# Designing an antibody Fv against a DUF3303 domain-containing protein

Target sequence: MLFHVTTQHSWETCRGRMREGLDPHSQPPSEMYRWVEGNNDVKVLCAWEHPSAQRYYAIVEADEYESVVELFNPRMRLMWVGDIDILPVDDIVSRRKDSGDWGQ

Starting Fv, heavy (H:) and light (L:) chains, each numbered sequentially: VH: EVQLLESGGGVVQPGGSLRLSCAASGFKKLHGNMNWVRQAPGRGLEWVSAISHADGRTYYADSVKGRFTISRDNSKNTLYLQMNSLRAEDTAVYYCAKEELLGRRWPFPVTIVYWGQGTLVTVSS VL: DIVMTQSPLSLPVTPGEPASISCRSSQSLVFSNGVNFLDWYLQKPGQSPQLLIYLASNRFSGVPDRFSGSGSGTDFTLKISRVEAEDVGVYYCMQNLQDPLTFGQGTRLEIK

In silico complex, binder last:
């Protein structure tokens, strides 16, 4: 199944805590963006960042919704201020091509 | 159906070691963090340790840090707790506990839902 | 660490009567969108804990309607509208906001 993921970080949460090590759950800068590599349960097909807004957009593939949630490690939710939204989606480009309607 | 079954408890002298196991069954996939929670005789519940399913990170209560090691064998769906340098205050029933996701909206409601029957560890001279 | 304090620690109740258990945290359990990371468990005699309420007010699947949770911030309440014999046991609140996860001391509910 495909999932559309939108994440948002506040400047205060993402930058200050991770880089200064003030939160016992903070991560070094080298762990920043590690989630885009996926894991055995989740394949990250594409991911984008809007740098000025600290927003991320991704399409991921997984068998279960729970696997996508775990990619963001819910025990570290204090690192994420704002929303993480995960919605199942269909690939309408492929649907258009598969139906034979492409370019018609 | 879904079961968690602890084993490896027993009587041990102070300074000794034990390894607890928790076999998980009835799950198609063992997503969700795994925890150890203990209960001293006649006392309340105390969280001991957790391991993240997704990335294998481990977490420990200060009272056990450096002495206990949590680990997991995904091929066997088994959780372990290696307990070293045991003390009298470690005497307790040890529960294996599994988290579940209970909703799909941020901030994702993940909490402990499944508990094993517990295994007794007694540390006495 | 977030300290969880329950009252009363012992609660004798006549069958059919209501019961109320208080839980207080040493710091706010409120997170994003006003969500409170406070869970309630029941440990019946000789059994493992079982989840009753999650996120302060949501009943877990299969939990009877007579159980309800309320509160926000640092003050939370579990209510049983009509106590039944099967409700006997020790009730624990747990904060699920941050590690280490911490429990209240427990409230022993008994039938008079």
């Amino acid at each position: 199944m495909l999932f559309h993921v939108t994440t948002q970080h506040s400047w205060e949460t993402c930058r200050g805590r991770m880089r200064e090590g003030l939160d016992p759950h903070s991560q070094p800068p080298s762990e920043m963006y590690r989630w885009v590599e996926g894991n055995n349960d989740v394949k990250v097909l594409c991911a984008w960042e809007h740098p000025s807004a600290q927003r991320y957009y991704a399409i991921v593939e997984a068998d279960e919704y729970e696997s996508v949630v775990e990619l963001f490690n819910p025990r570290m939710r204090l690192m994420w201020v704002g929303d993480i939204d995960i919605l199942p989606v269909d690939d309408i480009v492929s649907r258009r091509k598969d139906s034979g309607d492409w370019g018609q | 159906e879904v079961q968690l079954l602890e084993s490896g408890g027993g009587v041990v002298q102070p300074g000794g070691s034990l390894r607890l196991s928790c076999a998980a069954s009835g799950f198609k996939k063992l997503h969700g963090n795994m925890n150890w929670v203990r209960q001293a005789p006649g006392r309340g519940l105390e969280w001991v340790s957790a391991i993240s399913h997704a990335d294998g990170r481990t977490y420990y209560a200060d009272s056990v840090k450096g002495r206990f090691t949590i680990s997991r064998d995904n091929s066997k769906n088994t959780l372990y707790l290696q307990m070293n340098s045991l003390r009298a205050e470690d005497t307790a029933v040890y529960y294996c506990a599994k988290e579940e996701l209970l909703g799909r909206r941020w901030p994702f409601p993940v909490t402990i839902v499944y508990w094993g029957q517990g295994t007794l560890v007694t540390v006495s001279s | 660490d977030i300290v969880m304090t329950q009252s009363p620690l012992s609660l004798p109740v006549t069958p059919g009567e209501p019961a109320s258990i208080s839980c207080r945290s040493s710091q706010s359990l409120v997170f994003s969108n006003g969500v409170n990371f406070l869970d309630w468990y029941l440990q019946k005699p000789g059994q493992s804990p079982q989840l009753l309420i999650y996120l302060a007010s949501n009943r877990f699947s299969g939990v009877p309607d007579r159980f309800s949770g309320s509160g926000s911030g640092t003050d939370f309440t579990l209510k049983i509208s009509r106590v039944e014999a099967e409700d006997v046991g020790v009730y624990y609140c747990m904060q699920n906001l941050q590690d280490p996860l911490t429990f209240g001391q427990g409230t022993r509910l008994e039938i008079k």

All structures and binding outcomes here are computed predictions, not measurements.

## The heavy loops and target residues 64–86

What happens when H:A50→Y is paired with H:F108→D? In CDR-H2, H:A50 grazes target R75 (target residues carry no prefix), while H:F108 in CDR-H3 packs against Y65, V69, I84 and I86.

Result: The mutant comes out behind the starting design, our baseline, in the prediction. The tyrosine reaches R75, but the aspartate holds no lasting contact, probably because a charge suits that hydrophobic patch poorly.

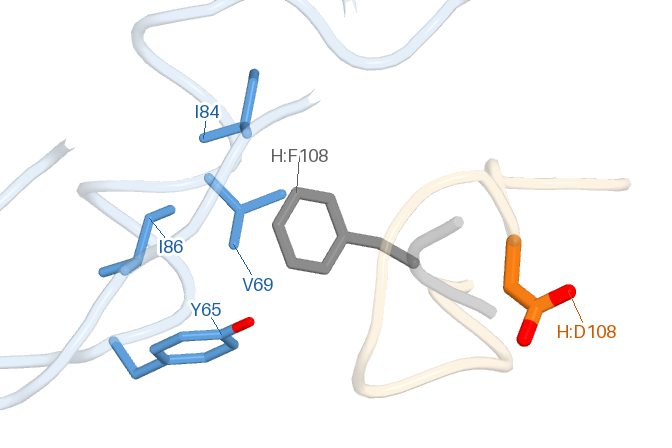
H:F108→D beside Y65, V69, I84 and I86, with the old side chain gray, the new one orange and target residues blue. These views use one predicted model apiece and draw its polar contacts as dashes; only those that persist from model to model count as bonds in the text.

How about H:A50→W with L:N33→R? The alanine grazes R75, and L:N33 in CDR-L1 grazes D83.

Result: This better predicted binder becomes the baseline. The tryptophan lies against R75 and M76, and the arginine forms a salt bridge with D83. Either could explain the gain.

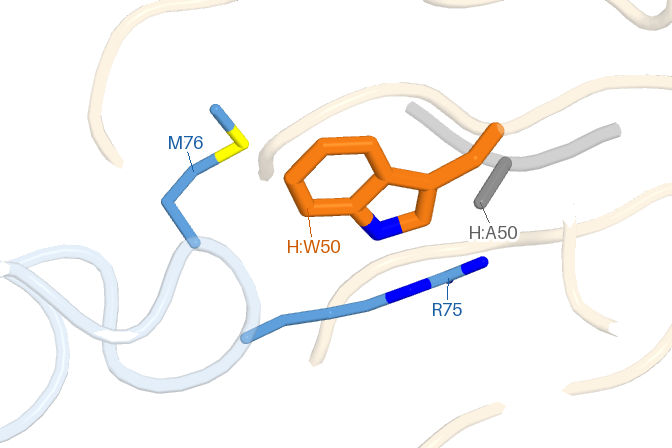
H:A50→W with R75 and M76.

What do H:H31→I, H:N33→P and L:V30→L do together? In CDR-H1, H:H31 hydrogen-bonds to E64 and touches E66, S67 and E70, while H:N33 brushes R75. L:V30 has no stable contact.

Result: The mutant scores above the baseline and replaces it. In a shifted pose, the isoleucine rests on E64 and E66 and the proline on R75 and M76, while the leucine stays free. Closer CDR-H1 packing may help, though no edit is isolated.

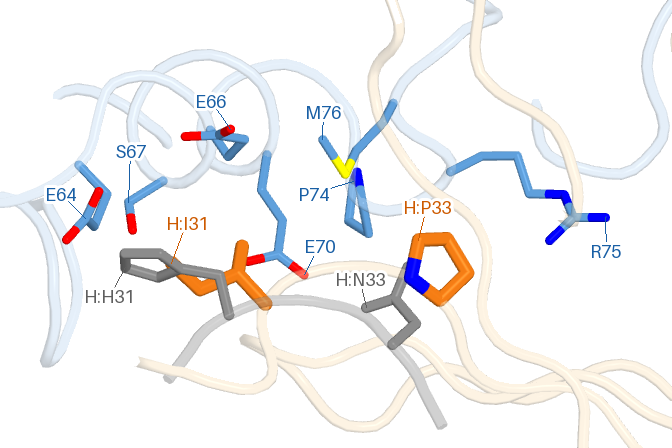
H:H31→I and H:N33→P with E64, E66, R75 and M76.

Where do H:W50→K and H:A54→H lead? H:W50 contacts target H25, P74 and R75, and H:A54 sits against E70, hydrogen-bonding through its backbone.

Result: The mutant falls far behind in the prediction. The histidine keeps E70 and adds L71, but the pose moves and the lysine lands near R75. Trading an aromatic ring for a repelling charge is a likely cost.

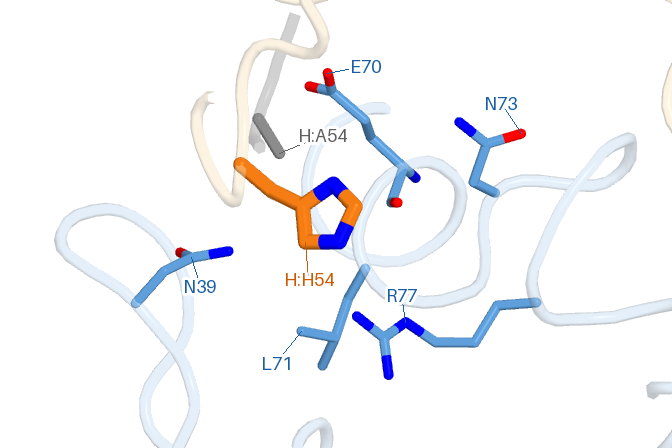
H:A54→H with E70, L71 and N73.

What about H:I31→R alone, where isoleucine packs against the acidic E64 and E66?

Result: It is a poorer predicted binder. The arginine gains salt bridges to D41 and E64 and a hydrogen bond to S67, yet H:P33 loses R75 and H:S52 loses P74. The new pairings apparently fail to repay the lost packing.

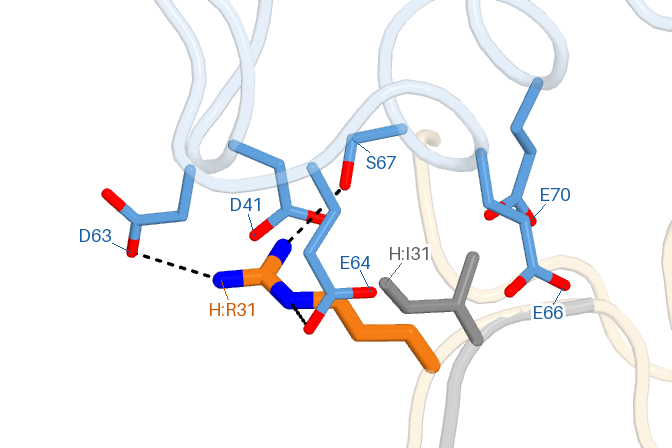
H:I31→R with D41, E64, E66 and S67.

How does H:A54→K fare alongside L:D99→M? The alanine sits against E70, and L:D99 in CDR-L3 forms a salt bridge with R75.

Result: This mutant scores far below the baseline. The pose changes, the lysine meets D41, and the methionine hardly reaches R75. H:P33 and H:W50 also leave R75, suggesting that the grip around this arginine matters.

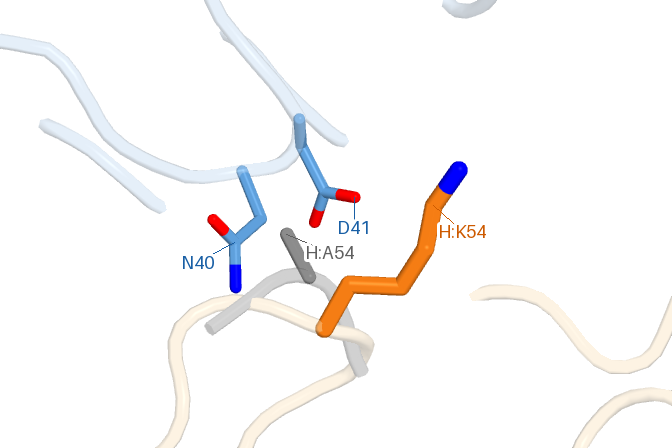
H:A54→K with N40 and D41, the old binder overlaid on the new pose.

## CDR-H3 and CDR-L1

What follows from H:V110→W and L:F31→T? The CDR-H3 valine touches M76 and R77, and the CDR-L1 phenylalanine touches T13.

Result: The prediction puts the mutant behind. The tryptophan reaches V69, E70, P74 and the N73 backbone, while the threonine only skims E12 and M76. The added bulk may drive the accompanying shift, in which H:P33 loses R75 and M76.

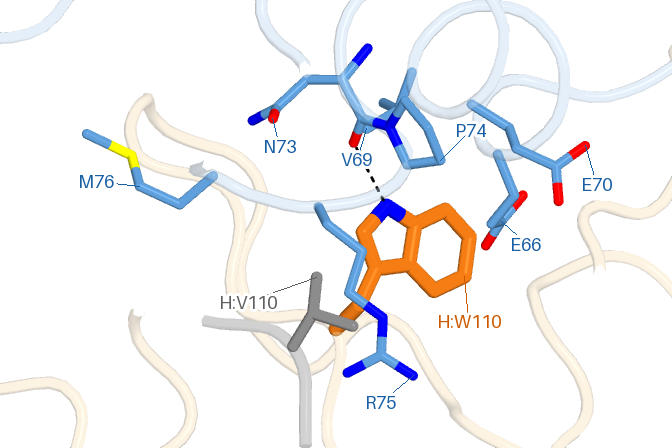
H:V110→W with V69, E70, N73 and P74.

What if H:I31→K, H:P33→L and H:W106→G come together? H:I31 contacts E64 and E66, H:P33 contacts R75 and M76, and H:W106 spans T13, M79, G82, D83 and I84.

Result: The mutant is a far poorer predicted binder, with an altered pose. The lysine bonds to E64 and S67, the leucine keeps only R75, and the glycine scarcely meets I84. Losing the broad tryptophan surface plausibly contributes.

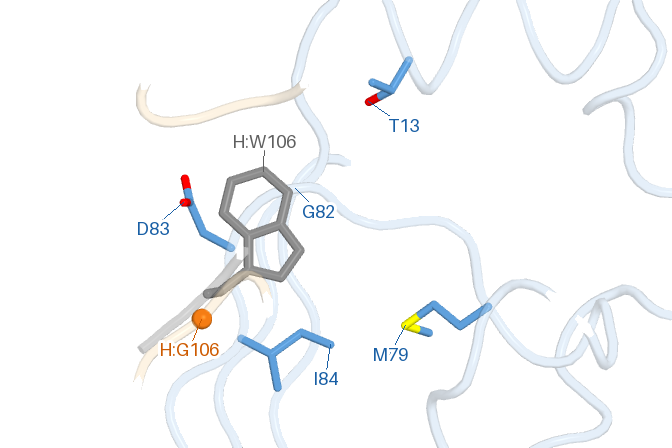
H:W106→G with T13, M79, G82, D83 and I84.

What does L:F37→Y do to a CDR-L1 ring that leans on R77?

Result: The mutant comes out about level in the prediction, and the baseline stays. Tyrosine leans on R77 too, so its hydroxyl seems to add little.

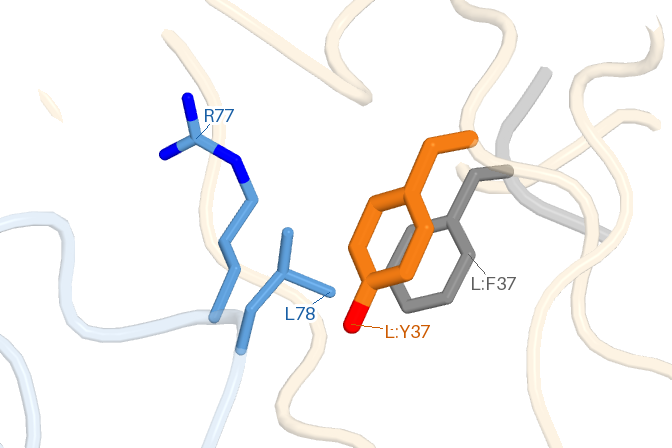
L:F37→Y with R77 and L78.

And H:G103→E, at a CDR-H3 position with no persistent target contact?

Result: It comes out ahead in the prediction and is carried forward. The glutamate makes no steady contact either, so its own contacts cannot explain the gain. Elsewhere, H:F108 gains L78 and L:F31 gains M79 and W80, while H:P33 loses R75. Replacing a flexible glycine may reshape the loop.

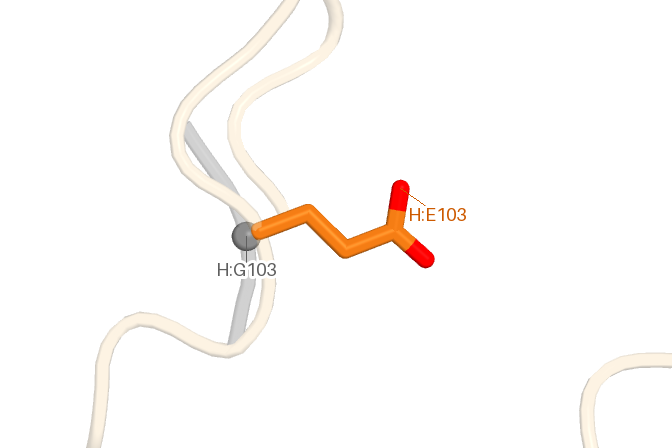
H:G103→E, with no target residue near enough to draw.

## Around target P74, R75 and M76

What comes of H:P33→A, H:S52→G and L:D99→R? These positions currently pack against M76, P74 and R75 respectively, the last with a salt bridge.

Result: The mutant lands far below the baseline. The Fv repositions, both smaller residues merely brush E70, and the arginine barely reaches R75 and M76. Reduced packing and a reversed charge could both be responsible.

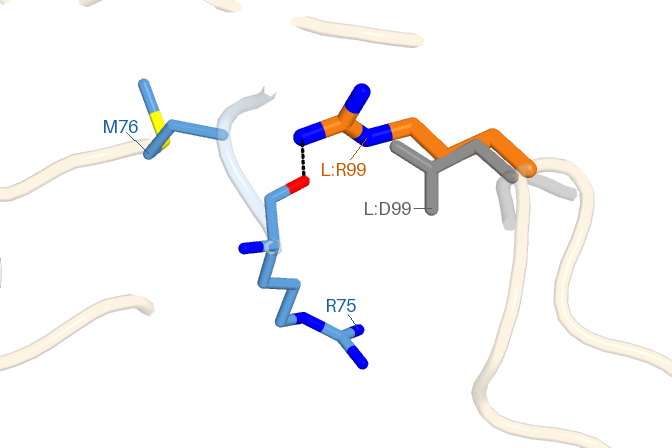
L:D99→R with R75 and M76, the old binder overlaid on the new pose.

How do H:I31→K, H:H53→R and H:V110→F combine? H:I31 rests on E64 and E66, H:H53 in CDR-H2 hydrogen-bonds to D41 and E70, and H:V110 touches M76.

Result: Predicted binding is far poorer. Both new bases pair with E64, the arginine also with D41, and the phenylalanine adds V69 and E70. But the pose shifts and H:E99 loses its salt bridge to R75, so the additions may come at the central contacts' expense.

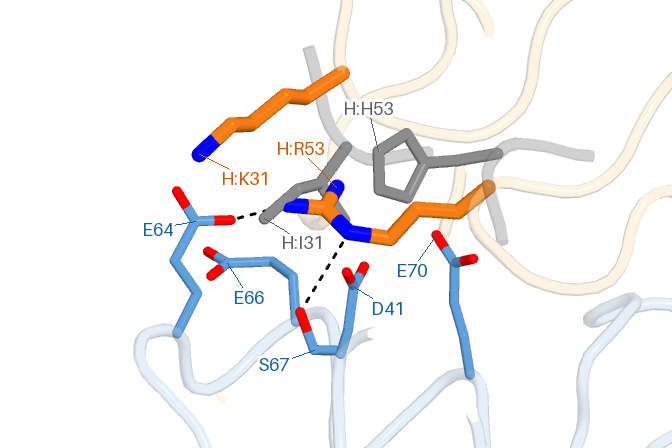
H:H53→R and H:I31→K with D41, E64, S67 and E70.

What about H:F108→M, L:S32→G and L:D99→M? H:F108 now contacts L78 and I84, L:S32 grazes E12, and L:D99 pairs with R75.

Result: The mutant scores below the baseline. In the changed pose, H:M108 touches I84 and I86, and the glycine still grazes E12. L:M99 touches R75 but cannot form a salt bridge, one possible cause.

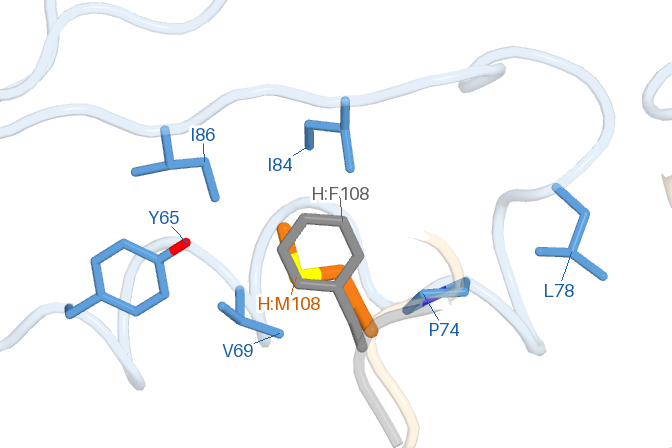
H:F108→M with L78, I84 and I86.

## Along CDR-H3

What happens with H:G32→N, H:W106→H and H:F108→I? In this baseline, H:G32 only skims M76 and H:W106 skims M79, G82 and D83, while H:F108 packs against L78 and I84.

Result: The mutant comes out far behind in the prediction. The asparagine brushes E66, the histidine lies along I84, D85 and I86, and the isoleucine moves to V69. The shifted pose gives up packing on P74 and M76, which may outweigh these contacts.

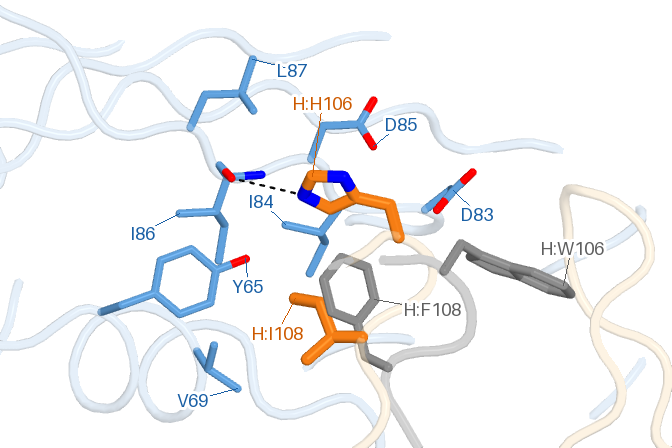
H:W106→H and H:F108→I with V69, I84, D85 and I86.

What does H:R104→P change? The arginine packs against Y65, hydrogen-bonds to it through the backbone, and forms a salt bridge with E66.

Result: This is a poorer predicted binder. Proline preserves both Y65 contacts, which points to the missing E66 salt bridge, although backbone stiffening could also matter.

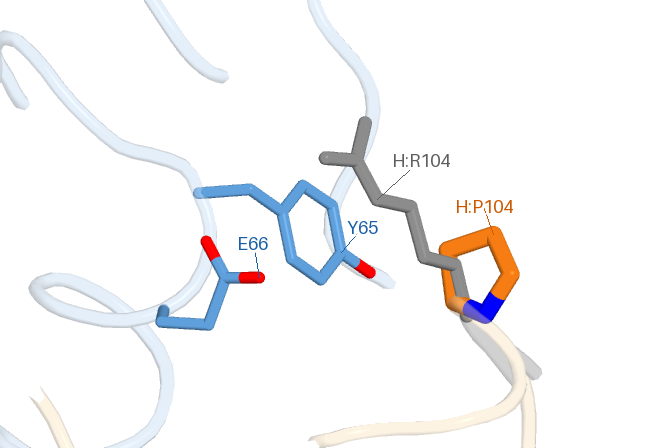
H:R104→P with Y65 and E66.

How does H:E99→D fare, where glutamate forms salt bridges with both R75 and R77?

Result: The mutant scores below the baseline. Aspartate has the same charge but holds neither arginine, probably because it is one carbon shorter.

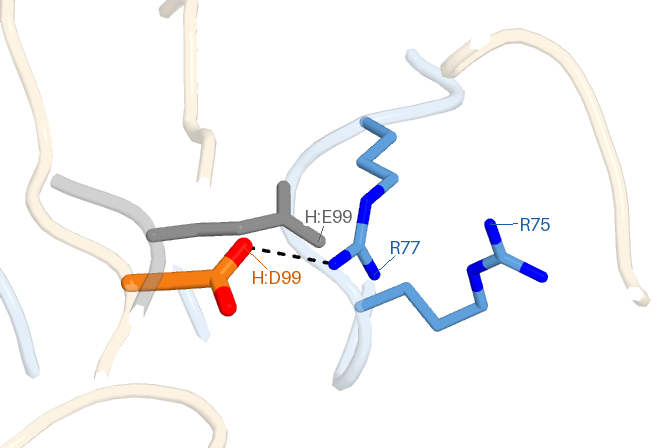
H:E99→D with R75 and R77.

And H:E99→D together with H:L101→G and L:S32→V? Besides the glutamate's two salt bridges, H:L101 packs against Y65 and E66, and L:S32 grazes E12.

Result: The prediction places this mutant far behind. The pose moves, the aspartate retains only R75, the valine meets E12, and the glycine loses contact. Removing the leucine's packing likely compounds the shorter acid's cost.

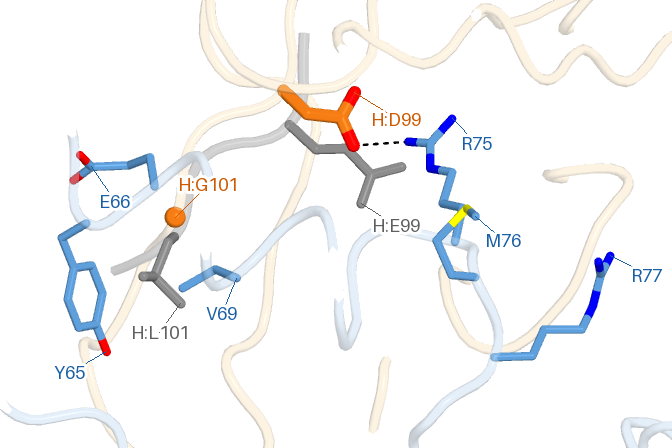
H:L101→G and H:E99→D with Y65, E66, R75 and R77.

## What this target wants

The best design carries H:H31→I, H:N33→P, H:A50→W, H:G103→E, L:V30→L and L:N33→R. It is a far better predicted binder than the start, with moderate confidence in the modelled interface.

Final sequence: VH: EVQLLESGGGVVQPGGSLRLSCAASGFKKLIGPMNWVRQAPGRGLEWVSWISHADGRTYYADSVKGRFTISRDNSKNTLYLQMNSLRAEDTAVYYCAKEELLERRWPFPVTIVYWGQGTLVTVSS VL: DIVMTQSPLSLPVTPGEPASISCRSSQSLLFSRGVNFLDWYLQKPGQSPQLLIYLASNRFSGVPDRFSGSGSGTDFTLKISRVEAEDVGVYYCMQNLQDPLTFGQGTRLEIK

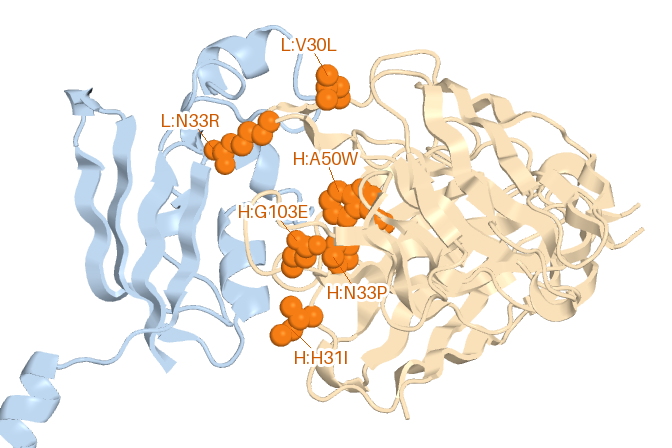
The final complex, with the target pale blue, the binder pale orange and side chains that differ from the start as orange spheres.

The predictions favor acids facing R75 and R77: glutamate's full reach at H:99 and, on evidence from combined edits only, aspartate at L:99. Nearby, the favored design packs H:W50 against R75, H:S52 against P74, and H:P33 and H:V110 against M76.

Around that center, it keeps hydrophobic side chains at H:31 and H:101 by E64, Y65 and E66, with H:H53 and the small H:A54 at E70. Aromatic H:F108 and L:F31 cover L78, I84, M79 and W80, while H:R104 pairs with E66 and L:R33 with D83. Glutamate is preferred to glycine at H:103, despite making no steady contact.

The predictions argue against positive charge beside R75, bulky rings at H:110, and stripping large CDR-H3 side chains down to glycine, though these edits all came in combinations. Arginine at H:31 shows that even a new salt bridge can accompany poorer predicted binding when packing elsewhere is lost.